Changes to a minibinder against nicotinic acid mononucleotide adenyltransferase

The target is nicotinic acid mononucleotide adenyltransferase from Allomuricauda eckloniae.

Target sequence: MQLEMKRSLLIISLSLISFTTKAQDSNTYIQNDAAMFSNRYIFNSDGTFKHFFITDDGQVWYGRGNYFNKGKYRTLYFKDADTTMNEYNGWRIHYETNFQRVLVKKGYGFKSFEKNSNTGKPGVRLKKTAPN

Starting binder, a 94-residue minibinder: QTLGQFINDAINVLVEGAFSAEDEDEKFEKLVDFFKQKGADISKDTKKEITSDLIEFFEADEKEEEDEDDSEEDKRAAKRILSLLRRYKEFLSQ

Here is the predicted structure of the unmutated complex.
Amino acid sequence: MQLEMKRSLLIISLSLISFTTKAQDSNTYIQNDAAMFSNRYIFNSDGTFKHFFITDDGQVWYGRGNYFNKGKYRTLYFKDADTTMNEYNGWRIHYETNFQRVLVKKGYGFKSFEKNSNTGKPGVRLKKTAPN
Amino acid sequence: QTLGQFINDAINVLVEGAFSAEDEDEKFEKLVDFFKQKGADISKDTKKEITSDLIEFFEADEKEEEDEDDSEEDKRAAKRILSLLRRYKEFLSQ
């Protein structure tokens, strides 16, 4: 009885240690070759994300929602607008809502079919930013 | 809906199909229905162009083996996606 409780507490503690030390995808990914704009994805460990596309002239596209992984494919569900946030640093926000986007894991980053503003053609490579 | 949003929704249909237990004919019918219903205002020529661009995108993924870490399931999923896209391209040519 007491031995079984000690083993159970040890197993629970080991599981918690393993869970807390496991790498999570709560990091920021950016388009490295971006010029005159930024393209940024922020993935949180709770399964939520934010997406910002910001031009040098201050146009802001903002999306948010939930993501799910299936193998190397990450599907982003862009949800509703945040109606309490109409501006970002004084700039009008263009909300990205009610669609899906799939990112394909590639190395330590992703590739995406979204239009590449550098080339005018589909295909963006996203790279993970360095951890703080 | 923008054209970019439609294409991203199409990619999601393909990925869902790649991991689905449905047979390949059911998956293909879903892809055809998606293009018909969500793409009703998109010309046949534009659908052909989209399909060709998607084939190129997923073929480049197979050929650019920068990392050999892909699981067998990921390799099969990629083949299933390309199979459906090539079938749809052929369907559009009829």

All structures and binding outcomes here are computer predictions, not measurements.

The first step is D61A/E66T/A78I. On binder helix 3, D61 forms salt bridges with target K72, K106 and K111, while E66 has no stable contact; A78 on helix 4 grazes target Y73. Predicted affinity falls sharply. A61 keeps only a backbone hydrogen bond to target K106, and the other two positions gain nothing. Removing an acid from among the lysines is the likeliest cost.

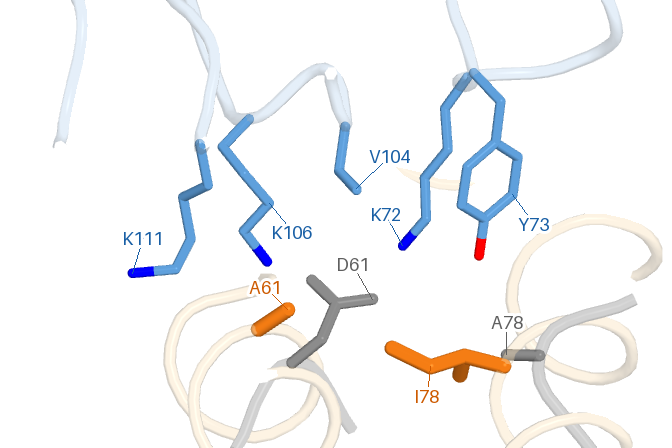
D61A and A78I near target K72, Y73, K106 and K111, with old side chains gray, new ones orange and target residues blue. Dashes in these pictures mark polar contacts in a single prediction; the description keeps to bonds found in a majority of the models.

Next, again from the start, comes L54E/F57Y/I81L. On helix 3, L54 rests against target F113, and F57 against target V104, K111, S112 and F113; I81 on helix 4 meets target Y73. The set is predicted to be strongly deleterious, with no reliable pose. A charge at 54 may suit the aromatic surface poorly, but no change is isolated.

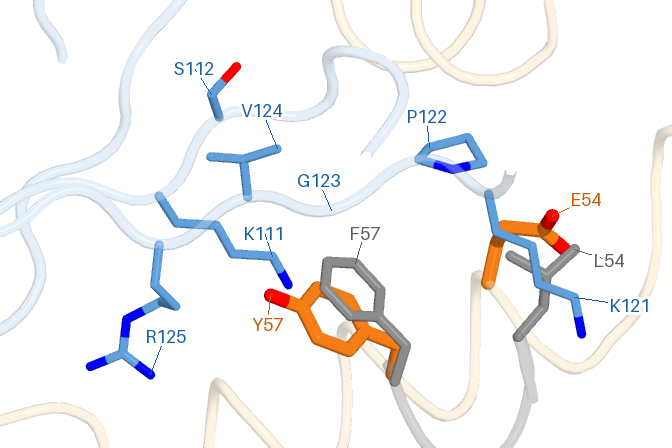
F57Y and L54E with target K111, S112 and K121 to R125.

In F19W/L54I/A77Y, F19 on helix 1 starts against target K70 and Y73, L54 against target F113, and A77 on helix 4 just within reach of target Y73. Predicted affinity decreases. W19 lies on target K70 and G71 but leaves Y73, I54 only brushes F113, and Y77 adds little. Poorer packing on both target rings may be responsible.

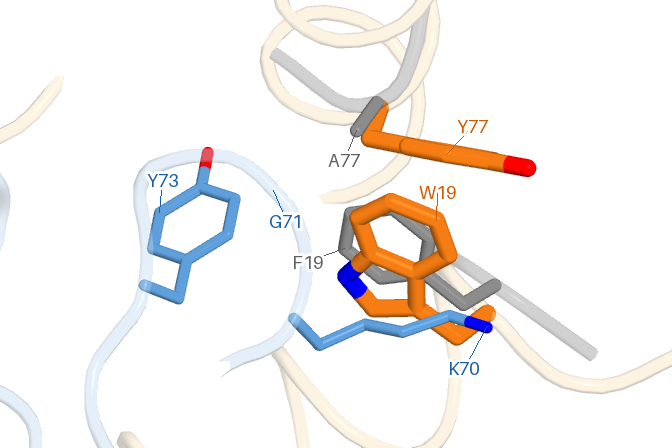
F19W and A77Y beside target K70, G71 and Y73.

F57D/E64Y/I81Q replaces the ring lying across target V104 and K111 to F113, a helix 3 acid that grazes target K106, and the isoleucine on target Y73. Predicted affinity drops steeply, and the model cannot place the binder with confidence. Polar side chains at 57 and 81 probably give up useful hydrophobic packing.

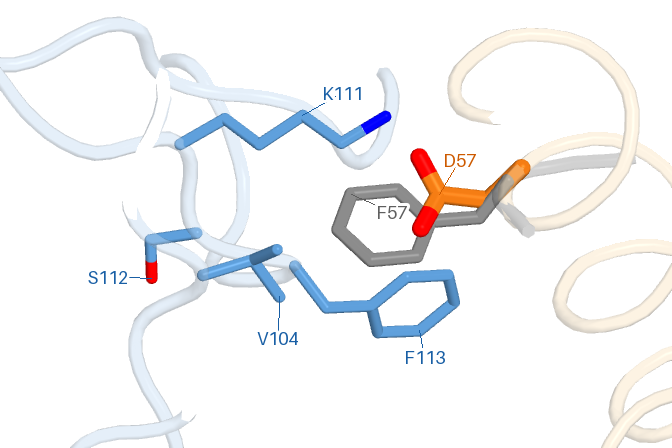
F57D, laid onto the earlier pose, with target V104, K111, S112 and F113.

The following step is E16N/F57Y/S93N. E16 on helix 1 forms a salt bridge with target K70, F57 covers the patch around target F113, and S93 on helix 4 has no lasting contact. Predicted affinity rises, and this becomes the best design so far. N16 hydrogen-bonds to target K70, while Y57 stays on target K111 and F113 and hydrogen-bonds to the S112 backbone. N93 remains unengaged. Either new polar contact could help. Evidently tyrosine at 57 does not by itself prevent a modelled complex.

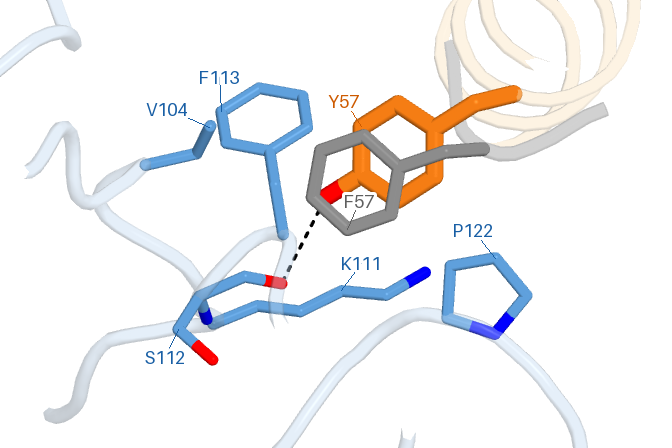
F57Y among target V104, K111, S112, F113 and P122.

On that new background comes D9Q/D74E/I81Y. D9 on helix 1 hydrogen-bonds to the target Q100 backbone, D74 on helix 4 nestles against target G71 and K72 and bonds to the K72 backbone, and I81 touches target Y73. A large decrease in predicted affinity follows, with no trustworthy pose. Larger side chains at 74 and 81 may crowd this side of the site.

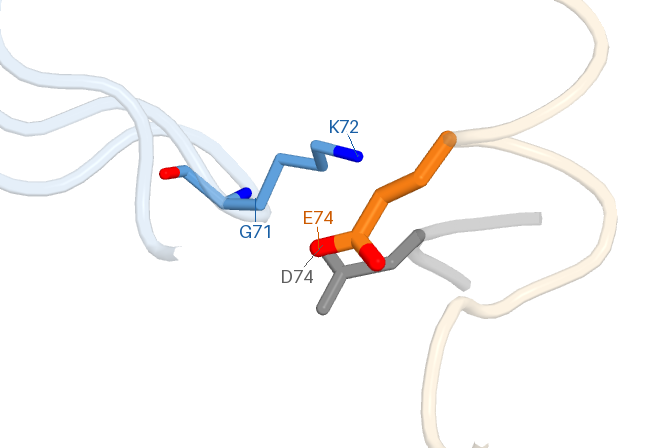
D74E beside target G71 and K72.

N16L/F19L/E64D alters the hydrogen bond to target K70, the ring now covering target K70, G71 and Y73, and an acid that now pairs with target K106, K111 and R125. Predicted affinity falls a long way. L16 has no stable partner, L19 keeps only K70, and the shorter D64 reaches only K106. New salt bridges from binder E66 and D67 do not compensate, perhaps because helix 1 has lost so much of its hold.

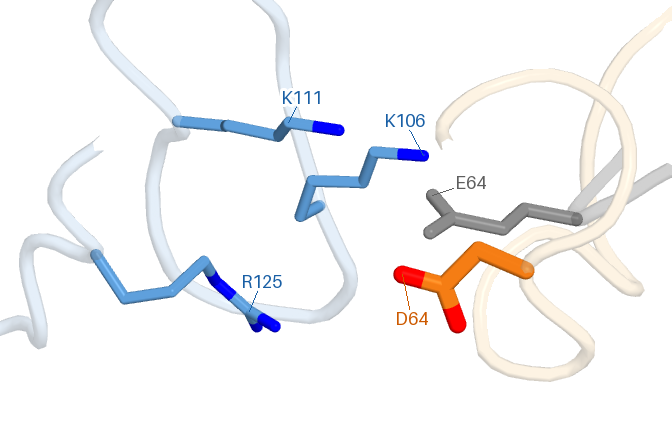
E64D with target K106, K111 and R125.

N8T/F58M/E64R is next. N8 on helix 1 lies against target R101 and hydrogen-bonds to target E114 and the V102 backbone. F58 on helix 3 contacts target Y73 and F113, and E64 faces the basic cluster. The changes are predicted to be highly deleterious. T8 touches target Q100 and R101 without those hydrogen bonds, M58 hardly reaches either ring, and R64 brings positive charge near target K111 and R125. Any of these could contribute.

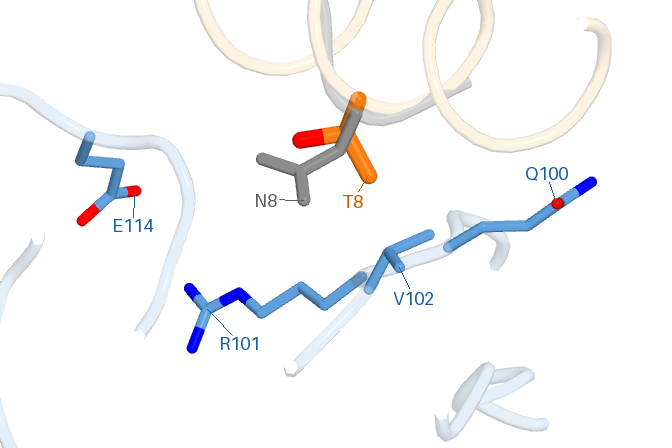
N8T with target Q100, R101, V102 and E114.

N8Q/D9A/E22L changes the same asparagine, the aspartate bonded to the target Q100 backbone, and a loop glutamate with no stable contact. Predicted affinity increases, making this the best design so far and the base for what follows. Q8 stays against target R101 and hydrogen-bonds to the backbones of target V102 and F113. A9 only grazes Q100, and L22 is unengaged. Glutamine's extra reach plausibly helps link the two target segments, although the credit belongs to the set.

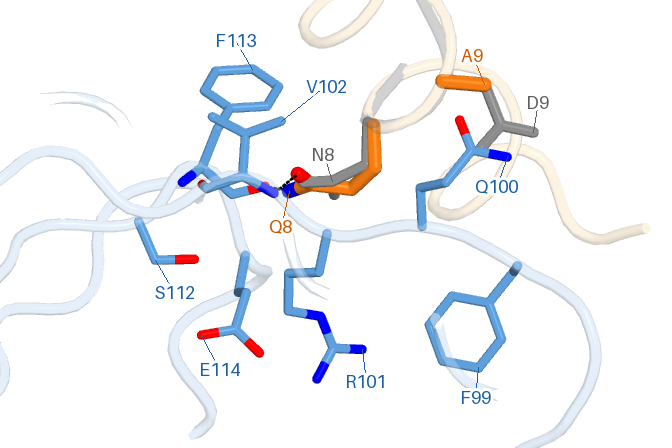
N8Q and D9A with target F99 to V102 and S112 to E114.

In D53N/E64K/E68R, D53 on helix 3 initially skims target F113, E64 pairs with target K106, K111 and R125, and loop residue E68 skims target K106 and G107. The result is predicted to be neutral and is not kept. N53 changes little, and neither K64 nor R68 holds a contact. Binder E65 also loses its salt bridge to target K72. These peripheral charge pairs seem dispensable, possibly because they are exposed to water.

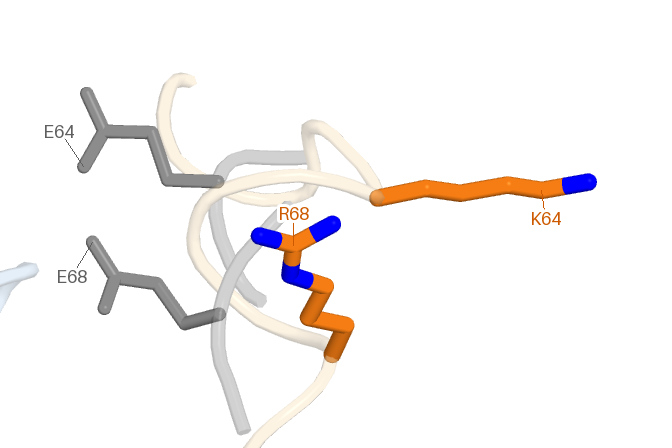
E64K and E68R, with the old binder laid onto the new pose and no target residue near enough to draw.

Q8E/Y57P/E68P replaces the amide bonded to the target V102 and F113 backbones, the ring on target K111 to F113, and the glutamate near target K106. Predicted affinity plunges, and no dependable pose emerges. Glutamate cannot donate hydrogen bonds as glutamine does, and proline at 57 probably both disturbs helix 3 and removes its aromatic contact.

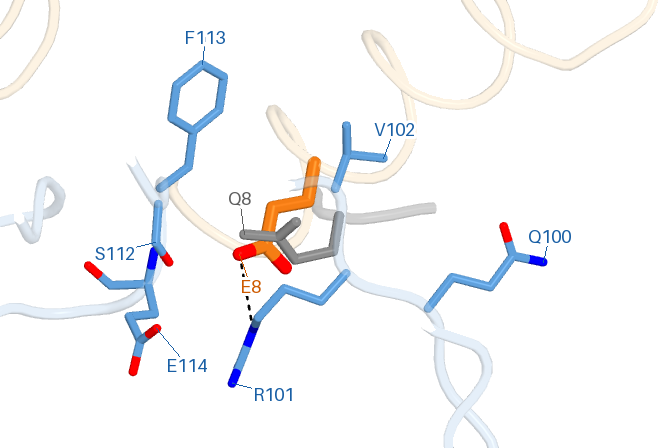
Q8E with target Q100 to V102 and S112 to E114.

Another step, Q8Y/F19D/D70A, involves those same backbone bonds, the ring on target K70, G71 and Y73, and a binder loop aspartate paired with target K72. Predicted affinity decreases greatly. The binder shifts: Y8 lies on target V102 and F113 without the hydrogen bonds, D19 and A70 have no stable partners, and binder I7 and I11 lose packing. Helix 1 appears to have lost anchors at both ends.

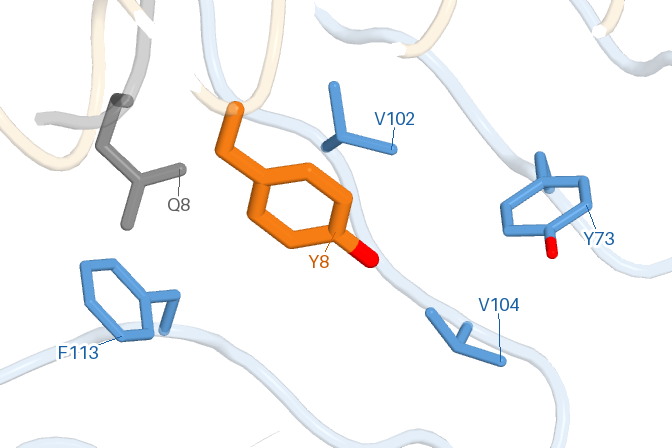
Q8Y with target Y73, V102, V104 and F113, the old binder laid onto the new pose.

V15H/Y57S/A60S changes a helix 1 valine resting on target Y73, the tyrosine on target K111 to F113, and a helix 3 alanine grazing target K111. Here predicted affinity falls heavily. H15 still meets Y73, S57 offers only a hydrogen bond to K111, and S60 has no contact. The pose moves, separating binder N12 from target T75. Serine is probably too small to stand in for the ring.

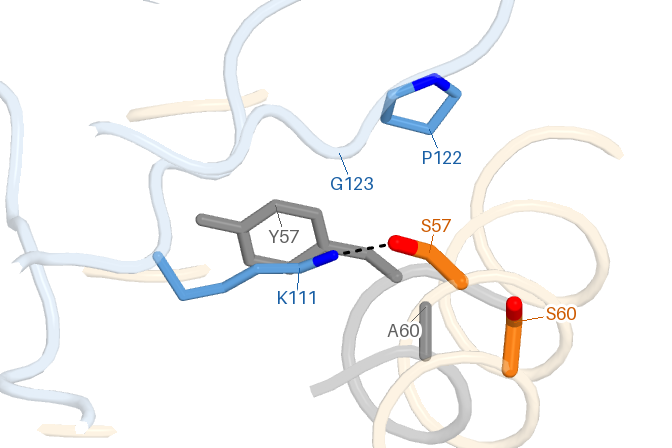
Y57S and A60S near target K111, P122 and G123, the old binder laid onto the new pose.

I11L/Y57F/A78L follows. I11 on helix 1 sits against target V102 and F113, Y57 against target K111 to F113, and A78 at the edge of target Y73. Predicted affinity holds about level, so the best design so far stays. L11 keeps the same partners, F57 regains target V104, and L78 still only grazes Y73. This suggests that the ring at 57 matters more than its hydroxyl.

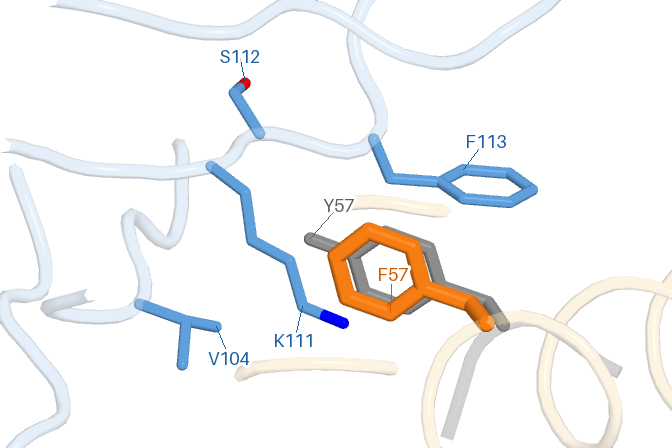
Y57F with target V104, K111, S112 and F113.

With I11V/F58V/D74E, the residues replaced are the isoleucine on target V102 and F113, a phenylalanine now only brushing target Y73, and the aspartate fitted against target G71 and K72. The combination is predicted to be very deleterious. V11 keeps its partners, V58 has none, and E74 retains the backbone hydrogen bond but loses the packing. The poorer fit at 74 may matter, as may smaller side chains at 11 and 58.

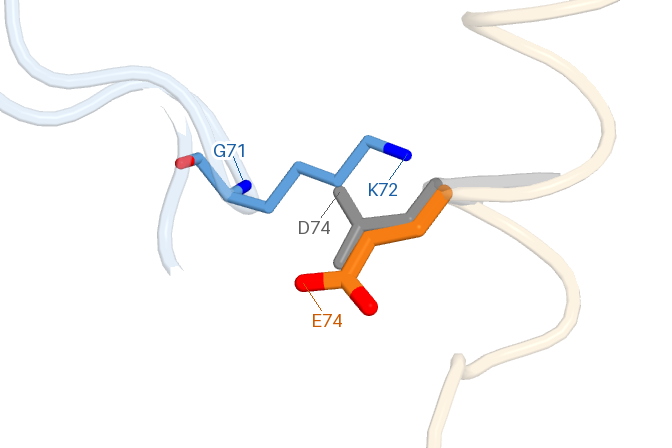
D74E next to target G71 and K72.

A9R/E64R/E68N alters an alanine grazing target Q100, the acid facing target K106, K111 and R125, and the glutamate near target K106 and G107. Predicted affinity is far lower, without a credible pose. Added positive charge may be repelled by this basic surface, but lysine at 64 was tolerated, so losing that acid is not explanation enough.

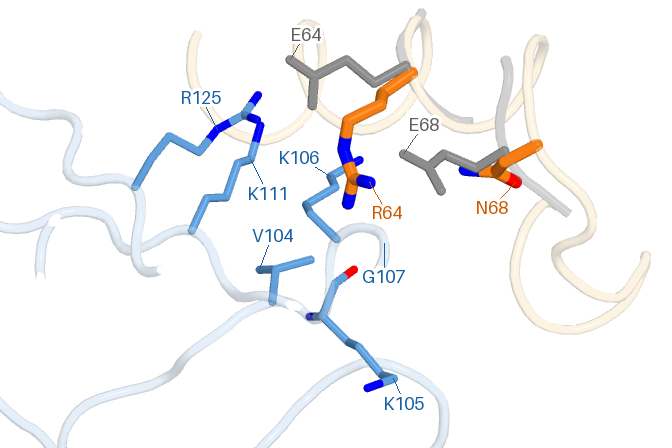
E64R and E68N, laid onto the earlier pose, near target K106, G107, K111 and R125.

N16G/E65D/A78E changes the asparagine bonded to target K70, a helix 3 glutamate paired with target K72, and the alanine beside target Y73. There is a large fall in predicted affinity. D65 pairs with target K72 and K106, and E78 engages K72 and Y73, but G16 barely reaches K70 and binder F19 loses its packing. Glycine may loosen helix 1, costing more than the new polar contacts return.

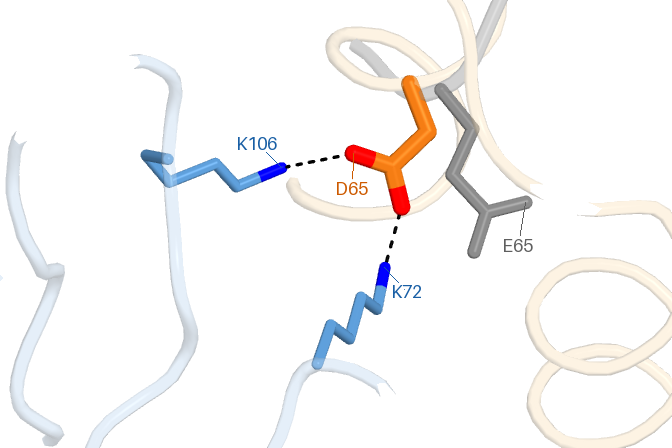
E65D with target K72 and K106.

V15M/E64A/A78R replaces the valine on target Y73, the acid at the basic cluster, and the alanine bordering Y73. Predicted affinity decreases steeply, and the binder has no well-defined placement. Methionine may crowd Y73, and arginine may be repelled by target K72, though there are no contacts to check this against.

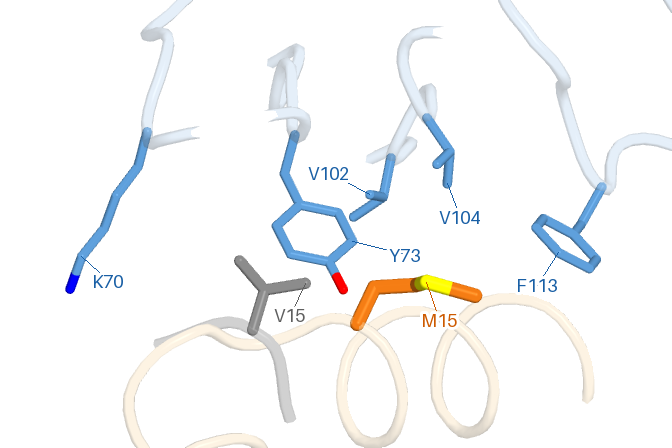
V15M with target K70, Y73, V102, V104 and F113.

The best design overall combines E16N/F57Y/S93N with N8Q/D9A/E22L. Its predicted affinity is far above that of the start, and its interface is modelled with confidence.

Final sequence: QTLGQFIQAAINVLVNGAFSALDEDEKFEKLVDFFKQKGADISKDTKKEITSDLIEYFEADEKEEEDEDDSEEDKRAAKRILSLLRRYKEFLNQ

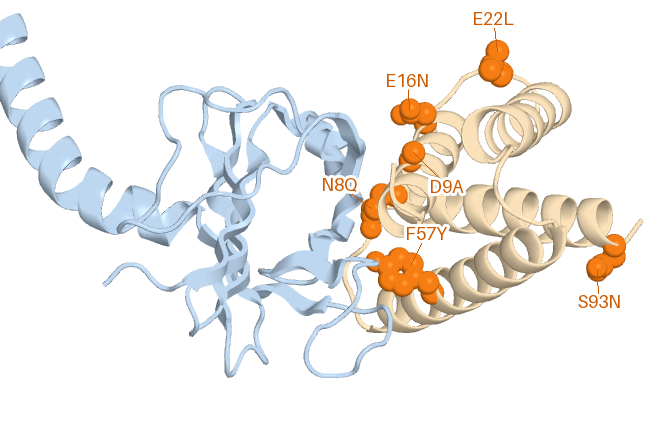
The final complex, with the target pale blue, the binder pale orange and side chains that differ from the start as orange spheres.

The predictions favor hydrophobic packing around target F113 and Y73, though every lesson here rests on grouped changes. Around F113, they favor binder I7 and L54, isoleucine or leucine at 11, and tyrosine or phenylalanine at 57. Around Y73, they favor binder V15, F19 and I81. Amides suit the polar contacts of helix 1: Q8 to the target V102 and F113 backbones, N12 to target T75, Y77 and Q100, and N16 to target K70. Aspartate suits binder position 61, among the target lysines, and position 74, against target G71 and K72, while the acids at 64 and 68 look more negotiable.

The predictions argue against losing the ring at 57, replacing F19 or I81, enlarging 15 or 74, putting proline or glycine in the contact helices, and placing arginine at 9, 64 or 78. They give no support to trading central packing for extra salt bridges at the rim.